Fitting a minibinder to a greasy surface on a Nudix hydrolase

How do you grip a surface made mostly of hydrocarbon? That was the problem posed by this site on a Nudix hydrolase family protein from Cyanophyceae. A helix rich in phenylalanine, tryptophan and leucine lay beside loops carrying both positive and negative charges. Nonpolar groups offer little directional bonding to guide a partner, and charged groups are costly to take out of water.

The target sequence: MSGFWRVLGFFLKGFWRHPFVAVSVIALTAGDRLILVQRRDTGQWSLPGGMMDWGETILETGARELAEETGLRLQSFEGLVGVYSDPKRDPRVHAVCIAIAARVVGEPQVLDAKEVRAVEAFPLSDLPLADLAHDHARQLQDYLSGHLGLT

The starting design, a minibinder of 75 residues: SLFNFKSPADFVEKMRRAFGPQFERYAALLKENGADLEKNPEHAELLAKGFVVYAKAREQGKEPTLEEARAAVEQ

Co-folded model of the target and the binder:
């Protein structure tokens, strides 16, 4: 048990102290609607996304998280939206988020019902900006204004 | 996400996917110290609880000491 706790403690401190990479996807349908995912725990909306797995590129992370959460496929990359590095942006982990814009195809589905309450396509003129998780409202505002985000 | 897992085994698999070879190195060190995450679900549970303790501490803006984290996990 002593050796177990020593090794476990070392790993947990490393996790706590070192930043990780996350990806958010500003996912646009053909009709220029934005895909958002509603969190079951808080009821807030979020951009599809999550942490990068070992061995992935940013685009691979974005495509995987989009598919896992919504069933949609990333059709084409449209641009870098920004890099969001406030250490407090994610309350549970120090994560630097890279936000990308992409065209997506398919029918949105709730594929992770334990975490996701709903998947919806919003007109860009009617986004739920007051009810977004993390710093996703800032990411969307940067995208809509055409400014490259950097925090 | 790592903090929304179905079971301790699911958490371990998410960790393995997220961290790759670095996780395998830590898993090997745990095994050398008598804790096989694949064969001992109680050890996987301790790992998962440890992450929850650290995630909650981050929400509060304060890193726990190793002693505080151990005490919380072992309750």
């Amino acid at each position: 048990m002593s050796g177990f706790w020593r090794v476990l403690g070392f790993f947990l401190k490393g996790f706590w102290r070192h930043p990780f990479v996350a990806v958010s996807v500003i996912a646009l349908t053909a009709g220029d609607r934005l895909i958002l995912v509603q969190r079951r725990d808080t009821g807030q909306w979020s951009l599809p996304g999550g942490m990068m797995d070992w061995g992935e590129t940013i685009l691979e992370t974005g495509a995987r998280e989009l598919a896992e959460e919504t069933g949609l496929r990333l059709q084409s990359f449209e641009g870098l939206v920004g890099v969001y590095s406030d250490p407090k942006r994610d309350p549970r982990v120090h994560a630097v988020c890279i936000a990308i814009a992409a065209r997506v195809v398919g029918e949105p589905q709730v594929l992770d019902a334990k975490e996701v309450r709903a998947v919806e396509a919003f007109p860009l003129s009617d986004l739920p900006l007051a009810d977004l998780a993390h710093d996703h409202a800032r990411q969307l505002q940067d995208y809509l204004s055409g400014h490259l985000g950097l925090t | 996400s790592l903090f929304n897992f179905k079971s301790p085994a699911d958490f371990v698999e998410k960790m393995r996917r997220a961290f790759g070879p670095q996780f395998e190195r830590y898993a090997a060190l745990l095994k050398e110290n008598g804790a096989d995450l694949e064969k001992n679900p109680e050890h996987a549970e301790l790992l998962a609880k440890g992450f929850v303790v650290y995630a909650k501490a981050r929400e509060q803006g304060k890193e726990p000491t190793l002693e505080e984290a151990r005490a919380a996990v072992e309750q």

All the structures and changes in binding I describe were computed, not measured. Each step made one or more replacements in the best binder so far, which I will call the reference.

The first step was Leu2Val, in the binder's opening loop, where leucine rested against the target's Met51. Predicted engagement of the target was comparable to the reference. Valine, one carbon shorter, only grazed Met51, which suggested that this contact contributed little. The starting design stayed in place.

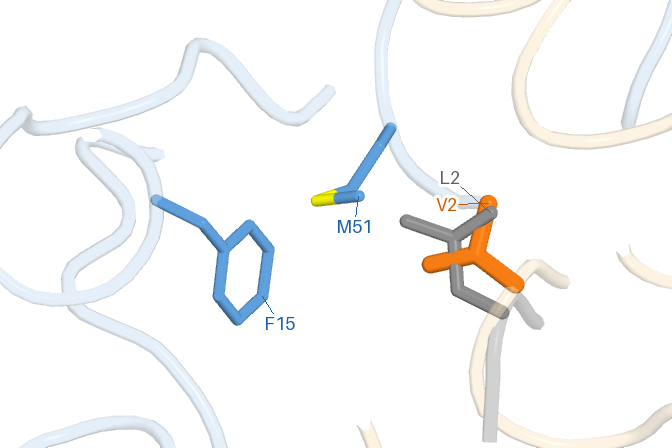
Leu2Val, with the old side chain in gray, the new one in orange, and target residues Phe15 and Met51 in blue. The close-ups each come from a single predicted structure, whose polar contacts are dashed; the discussion ignores those that don't recur across predictions.

Next came Asn4His/Leu46Ile. The loop asparagine lay against the target's Glu115, and the leucine, in helix 3, against the target's Phe4. The computed effect on binding was essentially nil, and neither was kept. Both contacts survived, and isoleucine also reached the target's Trp5, with no evident benefit.

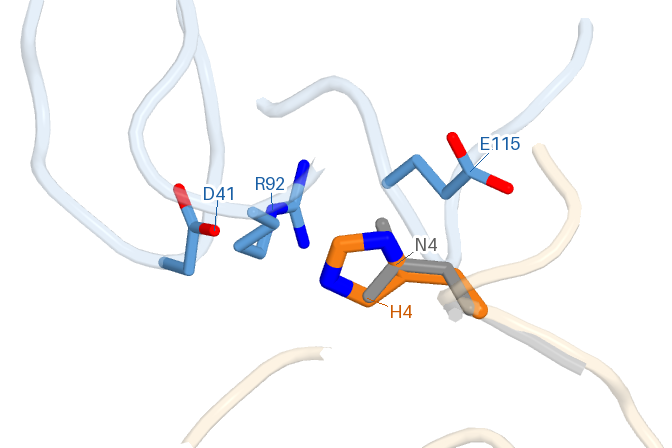
Asn4His, with target residues Asp41, Arg92 and Glu115.

Ser1Gln changed the binder's first residue, whose backbone hydrogen-bonded to the target's Glu115. Next to the reference, the variant was predicted to bind about equally well, so it was set aside. Glutamine bonded instead to the backbone of the target's Gly49, while binder Leu2 left the target's Met51. Perhaps the chain end had several equivalent places to settle.

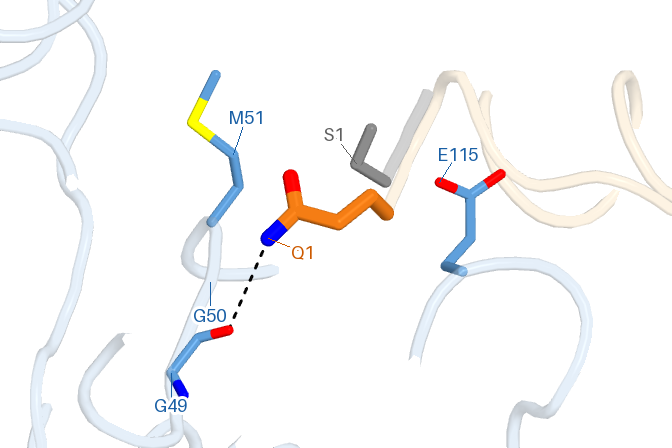
Ser1Gln, with target residues Gly49, Gly50, Met51 and Glu115.

Leu46Arg/Ala55Asp put two charges into helix 3. Leucine had touched the target's Phe4, and alanine had just brushed its Pro91 and Arg92. The pair showed a loss in modelled affinity and was dropped. Arginine still met Phe4, but aspartate formed no salt bridge with Arg92, and binder Phe3 lost its hold on that residue. Either new charge may have shed water without compensation; the step could not separate them.

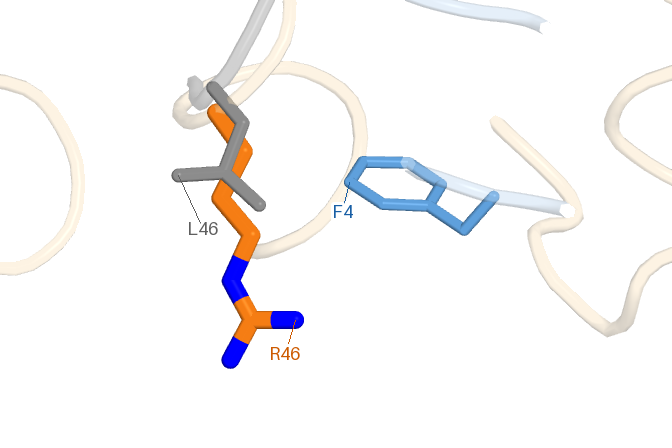
Leu46Arg, with target residue Phe4.

Lys6Arg altered a loop residue in faint contact with the target's Lys114. According to the model, it probably left affinity unchanged, and the reference stood. Arginine lay more fully against Lys114, bringing two positive charges close, so packing and repulsion may have cancelled.

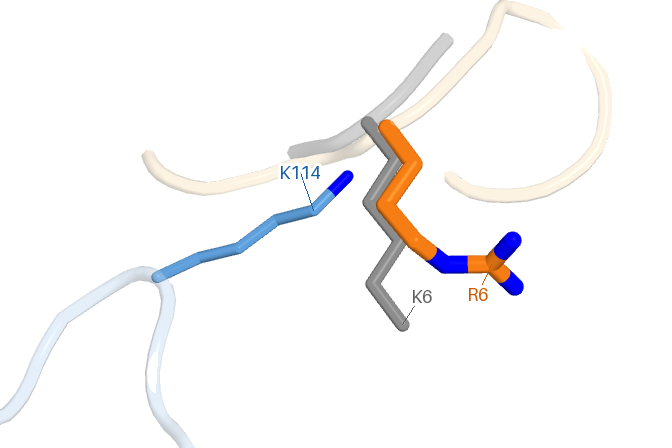
Lys6Arg, with target residue Lys114.

In helix 2, Pro21Glu replaced a ring that sat against the target's Trp54. Predicted engagement fell, and proline was retained. Glutamate hardly met the tryptophan. A flexible, charged chain was presumably a poorer partner for an aromatic face than proline's compact ring.

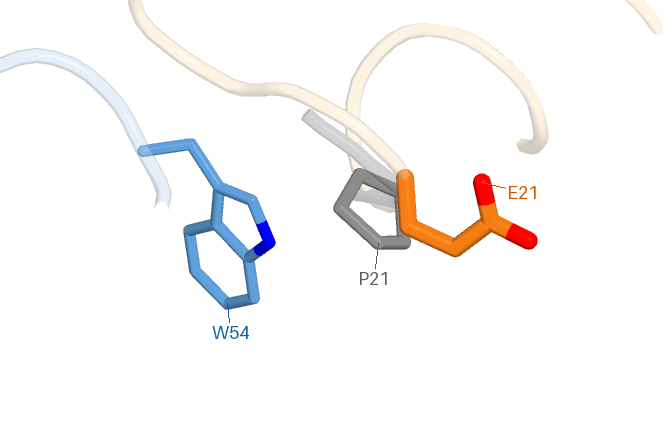
Pro21Glu, with target residue Trp54.

Ala55Glu/Arg58Glu returned to helix 3. Alanine had only skimmed the target's Pro91 and Arg92, whereas arginine hydrogen-bonded to the backbone of the target's Trp16 and lay along that residue and the stretch from Pro91 to His94. The computed effect on binding was unfavorable, and the pair was discarded. Glu55 gained contact with Trp16 and Arg92, but Glu58 kept only the packing against Trp16. Losing arginine's reach was a plausible cause, although an acid at binder position 55 had now appeared in two losing pairs.

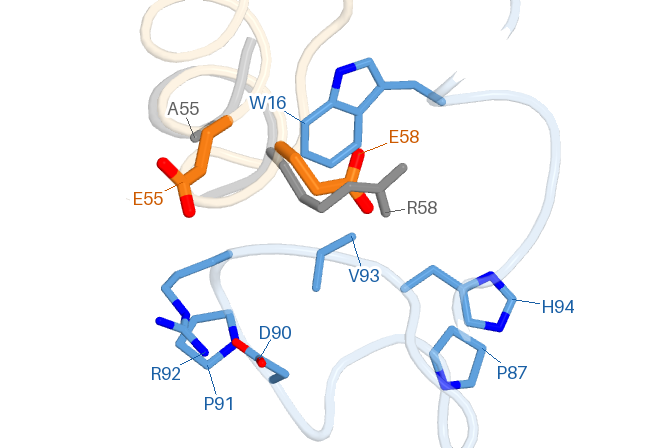
Ala55Glu/Arg58Glu, with target residues including Trp16, Pro91, Arg92, Val93 and His94.

Leu30Pro changed a helix 2 residue that covered the target's Phe4 and Val7. The variant was predicted to bind worse than the reference and went no further. Proline held only Val7, and two hydrogen bonds to the target's backbone disappeared elsewhere. Proline lacks the amide hydrogen that a helix normally uses, so it may have disturbed the helix as well as covering less surface.

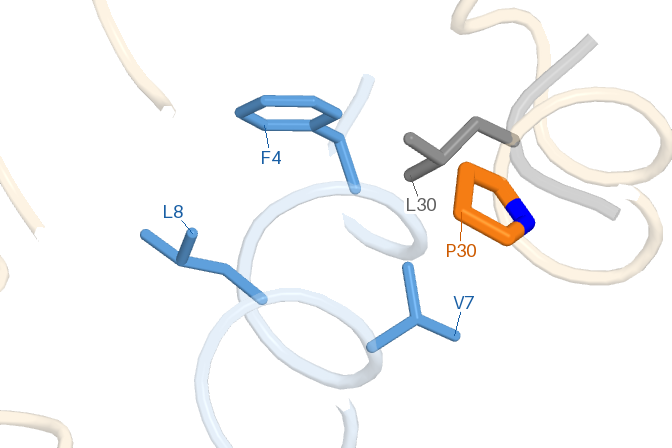
Leu30Pro, with target residues Phe4, Val7 and Leu8.

Next door, Leu29Lys replaced another partner of the target's Val7. There was no clear change in modelled affinity, and leucine stayed. Lysine still leaned on Val7, its methylene groups probably standing in for leucine while its charge remained in water.

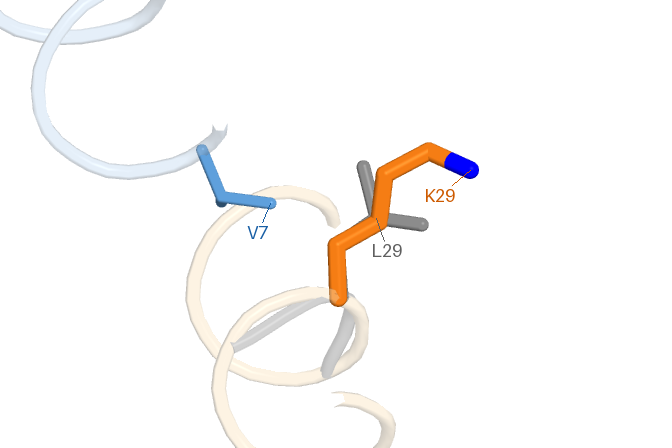
Leu29Lys, with target residue Val7.

Asn4His was then tried alone, at the loop position beside the target's Glu115. By the model's account, it probably did not alter affinity, and it was not adopted. Histidine kept the contact and added a hydrogen bond to Glu115. Such a bond may earn little when it merely replaces bonds to water.

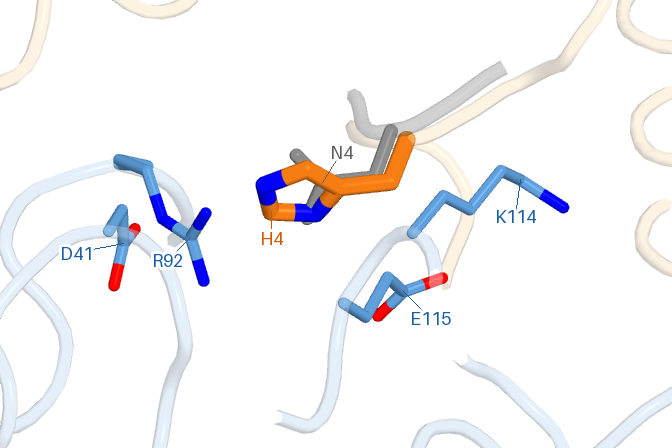
Asn4His, with target residues Asp41, Arg92, Lys114 and Glu115.

Arg17Lys/Arg70Lys exchanged two binder arginines. Arg17, in helix 1, made salt bridges to the target's Asp53 and Glu68 and a backbone hydrogen bond to its Trp54, while lying near its Arg64. Arg70, in helix 4, rested on the target's Trp5. The predicted effect on binding was neutral, leaving the reference unchanged. Lys70 still met Trp5, but Lys17 kept only the backbone bond. The salt bridges may have been worth little, or their loss may have been offset by relief from Arg64 and new contacts with the target's Met1.

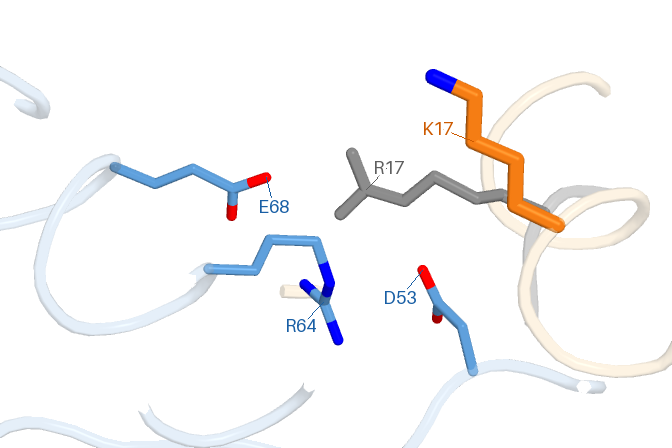
Arg17Lys, with target residues Asp53, Arg64 and Glu68.

Then came Ala18Met/Tyr26Phe. Alanine, in helix 1, shared a backbone hydrogen bond with the target's Trp54, and tyrosine, in helix 2, touched the target's Phe11. Predicted engagement improved, and this became the reference. Methionine preserved the bond and reached the target's Met51, which binder Leu2 released. Phenylalanine met the target's Val7 and Leu8 as well as Phe11, which binder Leu47 released. Both a longer nonpolar chain and the removal of a hydroxyl could suit this greasy surface, but neither was tested alone.

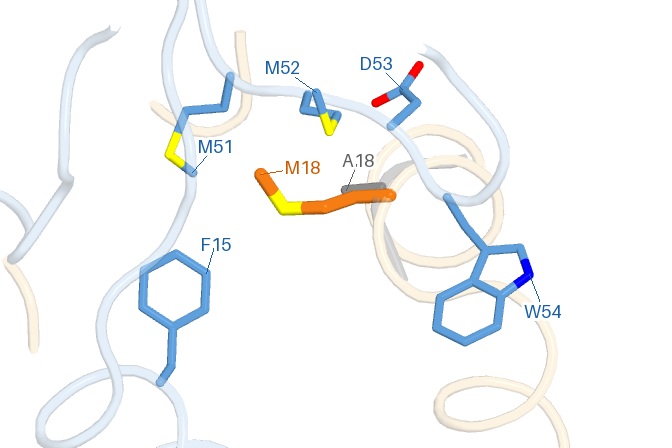
Ala18Met, with target residues Phe15, Met51, Met52, Asp53 and Trp54.

On that background, Phe23Val shortened a helix 2 residue that only glanced off the target's Phe11. The computed effect on binding was unfavorable, so phenylalanine remained. Valine had no lasting contact with the target. So faint a lost contact hardly explained the result; the ring may have supported the binder's own fold.

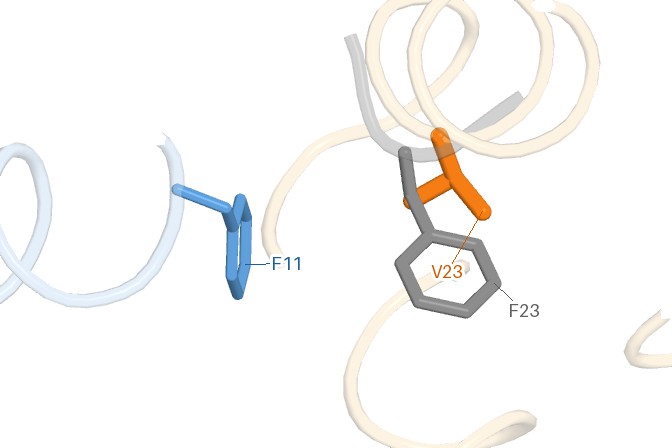
Phe23Val, with target residue Phe11.

Gly50His added a side chain in helix 3, where glycine had scarcely met the target's Leu12. Next to the reference, this variant was predicted to bind better, and it was carried forward. Histidine settled against the target's Trp5 and Leu8, while several nearby contacts shifted, including the loss of binder Leu47's packing against Leu8. The ring probably filled vacant space, and replacing glycine may also have steadied the helix.

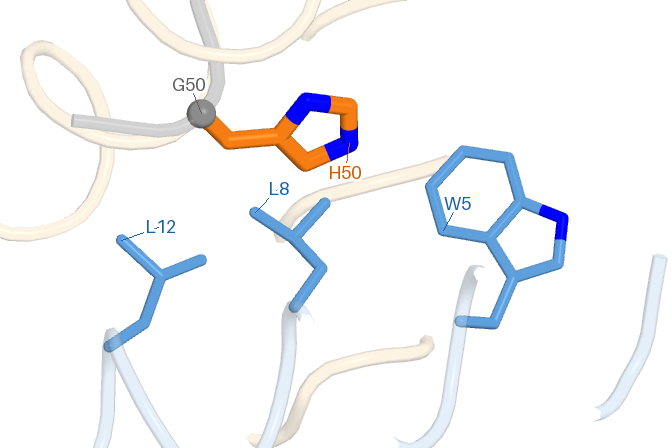
Gly50His, with target residues Trp5, Leu8 and Leu12.

Ala35Leu enlarged a loop residue lying against the target's Phe4. The result was a loss in modelled affinity, and alanine was kept. Leucine touched the same phenylalanine and found no new partner, while binder Glu59 parted from the target's Pro91. Crowding was possible, but the contacts offered no clear explanation.

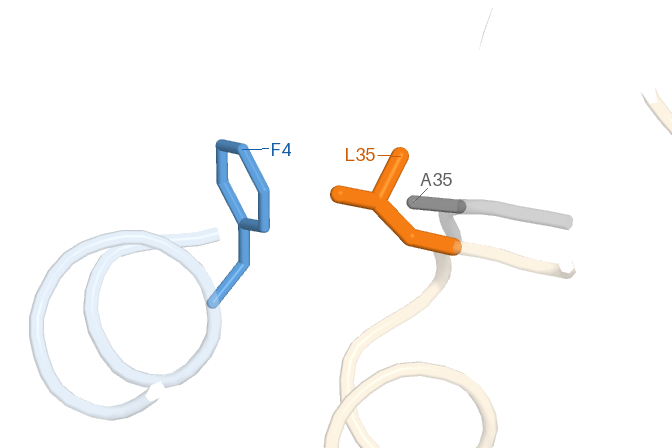
Ala35Leu, with target residue Phe4.

Glu63Asp removed one methylene from a loop residue that formed a salt bridge with the target's Arg17. The model indicated that it probably lowered affinity, and it was rejected. Aspartate made no stable contact with the target. It carried the same charge, but apparently on too short a tether.

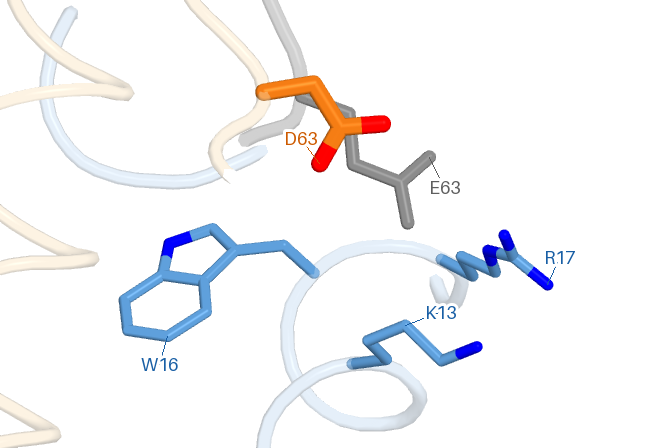
Glu63Asp, with target residues Lys13, Trp16 and Arg17.

Leu47Phe changed a helix 3 residue that by now only grazed the target's Leu8. Predicted engagement rose, and the variant took over as the reference. Phenylalanine lay against the target's Leu8, Phe11 and Leu12, and binder Phe51 regained contact with Leu12. The larger ring seemed to span a gap that leucine no longer filled.

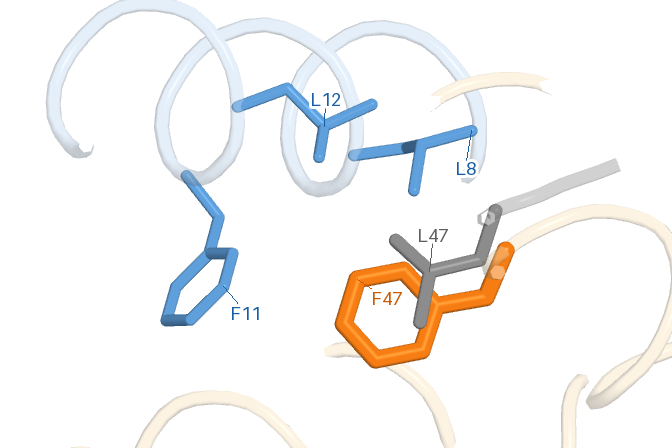
Leu47Phe, with target residues Leu8, Phe11 and Leu12.

Phe3Val altered the opening loop, where the ring rested on the target's Arg92 and Val93. Its computed effect on binding was unfavorable, and it was left behind. Valine had no persistent partner on the target, and binder Met15 and Phe19 lost contact with the target's Phe11 and Phe15, respectively. The ring may have anchored the loop and helped seat other residues.

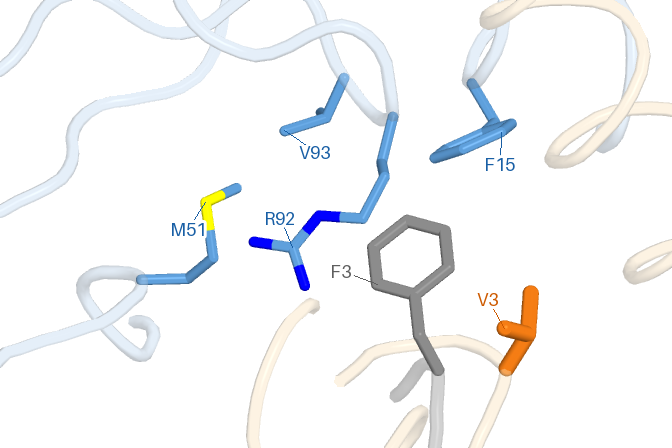
Phe3Val, with target residues Phe15, Met51, Arg92 and Val93.

Asn33Tyr replaced a helix 2 residue that touched the target's Gly3 and Phe4. The variant was predicted to bind worse than the reference, so asparagine stayed. Tyrosine kept both contacts and added the target's Val7, so the contacts did not account for the loss. Its bulk may have fitted awkwardly there.

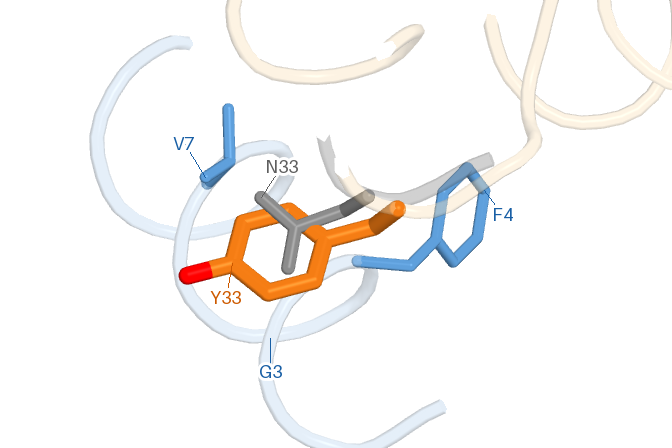
Asn33Tyr, with target residues Gly3, Phe4 and Val7.

The best design overall carried Ala18Met/Tyr26Phe/Leu47Phe/Gly50His. It was predicted to be a far better binder than the starting design, and its interface was modelled with confidence.

Its sequence: SLFNFKSPADFVEKMRRMFGPQFERFAALLKENGADLEKNPEHAELFAKHFVVYAKAREQGKEPTLEEARAAVEQ

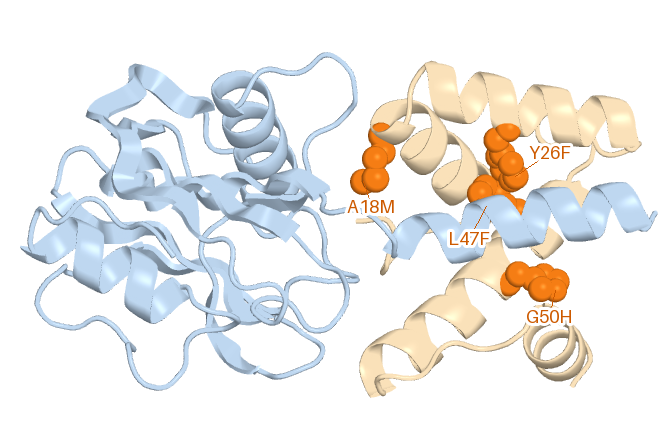
The whole final complex, with the target in pale blue, the binder in pale orange, and side chains that differ from the start as orange spheres.

So what did this target want from a binder? Above all, the predictions favored fuller coverage of its nonpolar helix. That meant phenylalanine at binder position 47, against the target's Leu8, Phe11 and Leu12, and histidine at 50, against its Trp5 and Leu8. As a pair, they also favored methionine at 18, reaching the target's Phe20 and Met51, and phenylalanine at 26, facing the helix. Binder Met15, Phe19, Phe51 and Tyr54 extended that surface, although they were never varied.

Around this core, the predictions favored keeping the binder's aromatic rings at 3 and 23, proline at 21, leucine at 30, and a glutamate at 63 long enough to reach the target's Arg17. They were largely indifferent to the replacements tried at binder positions 1, 2, 4, 6 and 29, and to paired lysines at 17 and 70. They disfavored proline at 30, glutamate at 21, and the charged pairs tried at 46 and 55 or at 55 and 58. They also disfavored extra bulk at 33 and 35, where small residues already met the target. Where an enlargement improved predicted binding on its own, it placed a ring where the old residue had fallen just short of the target's nonpolar surface.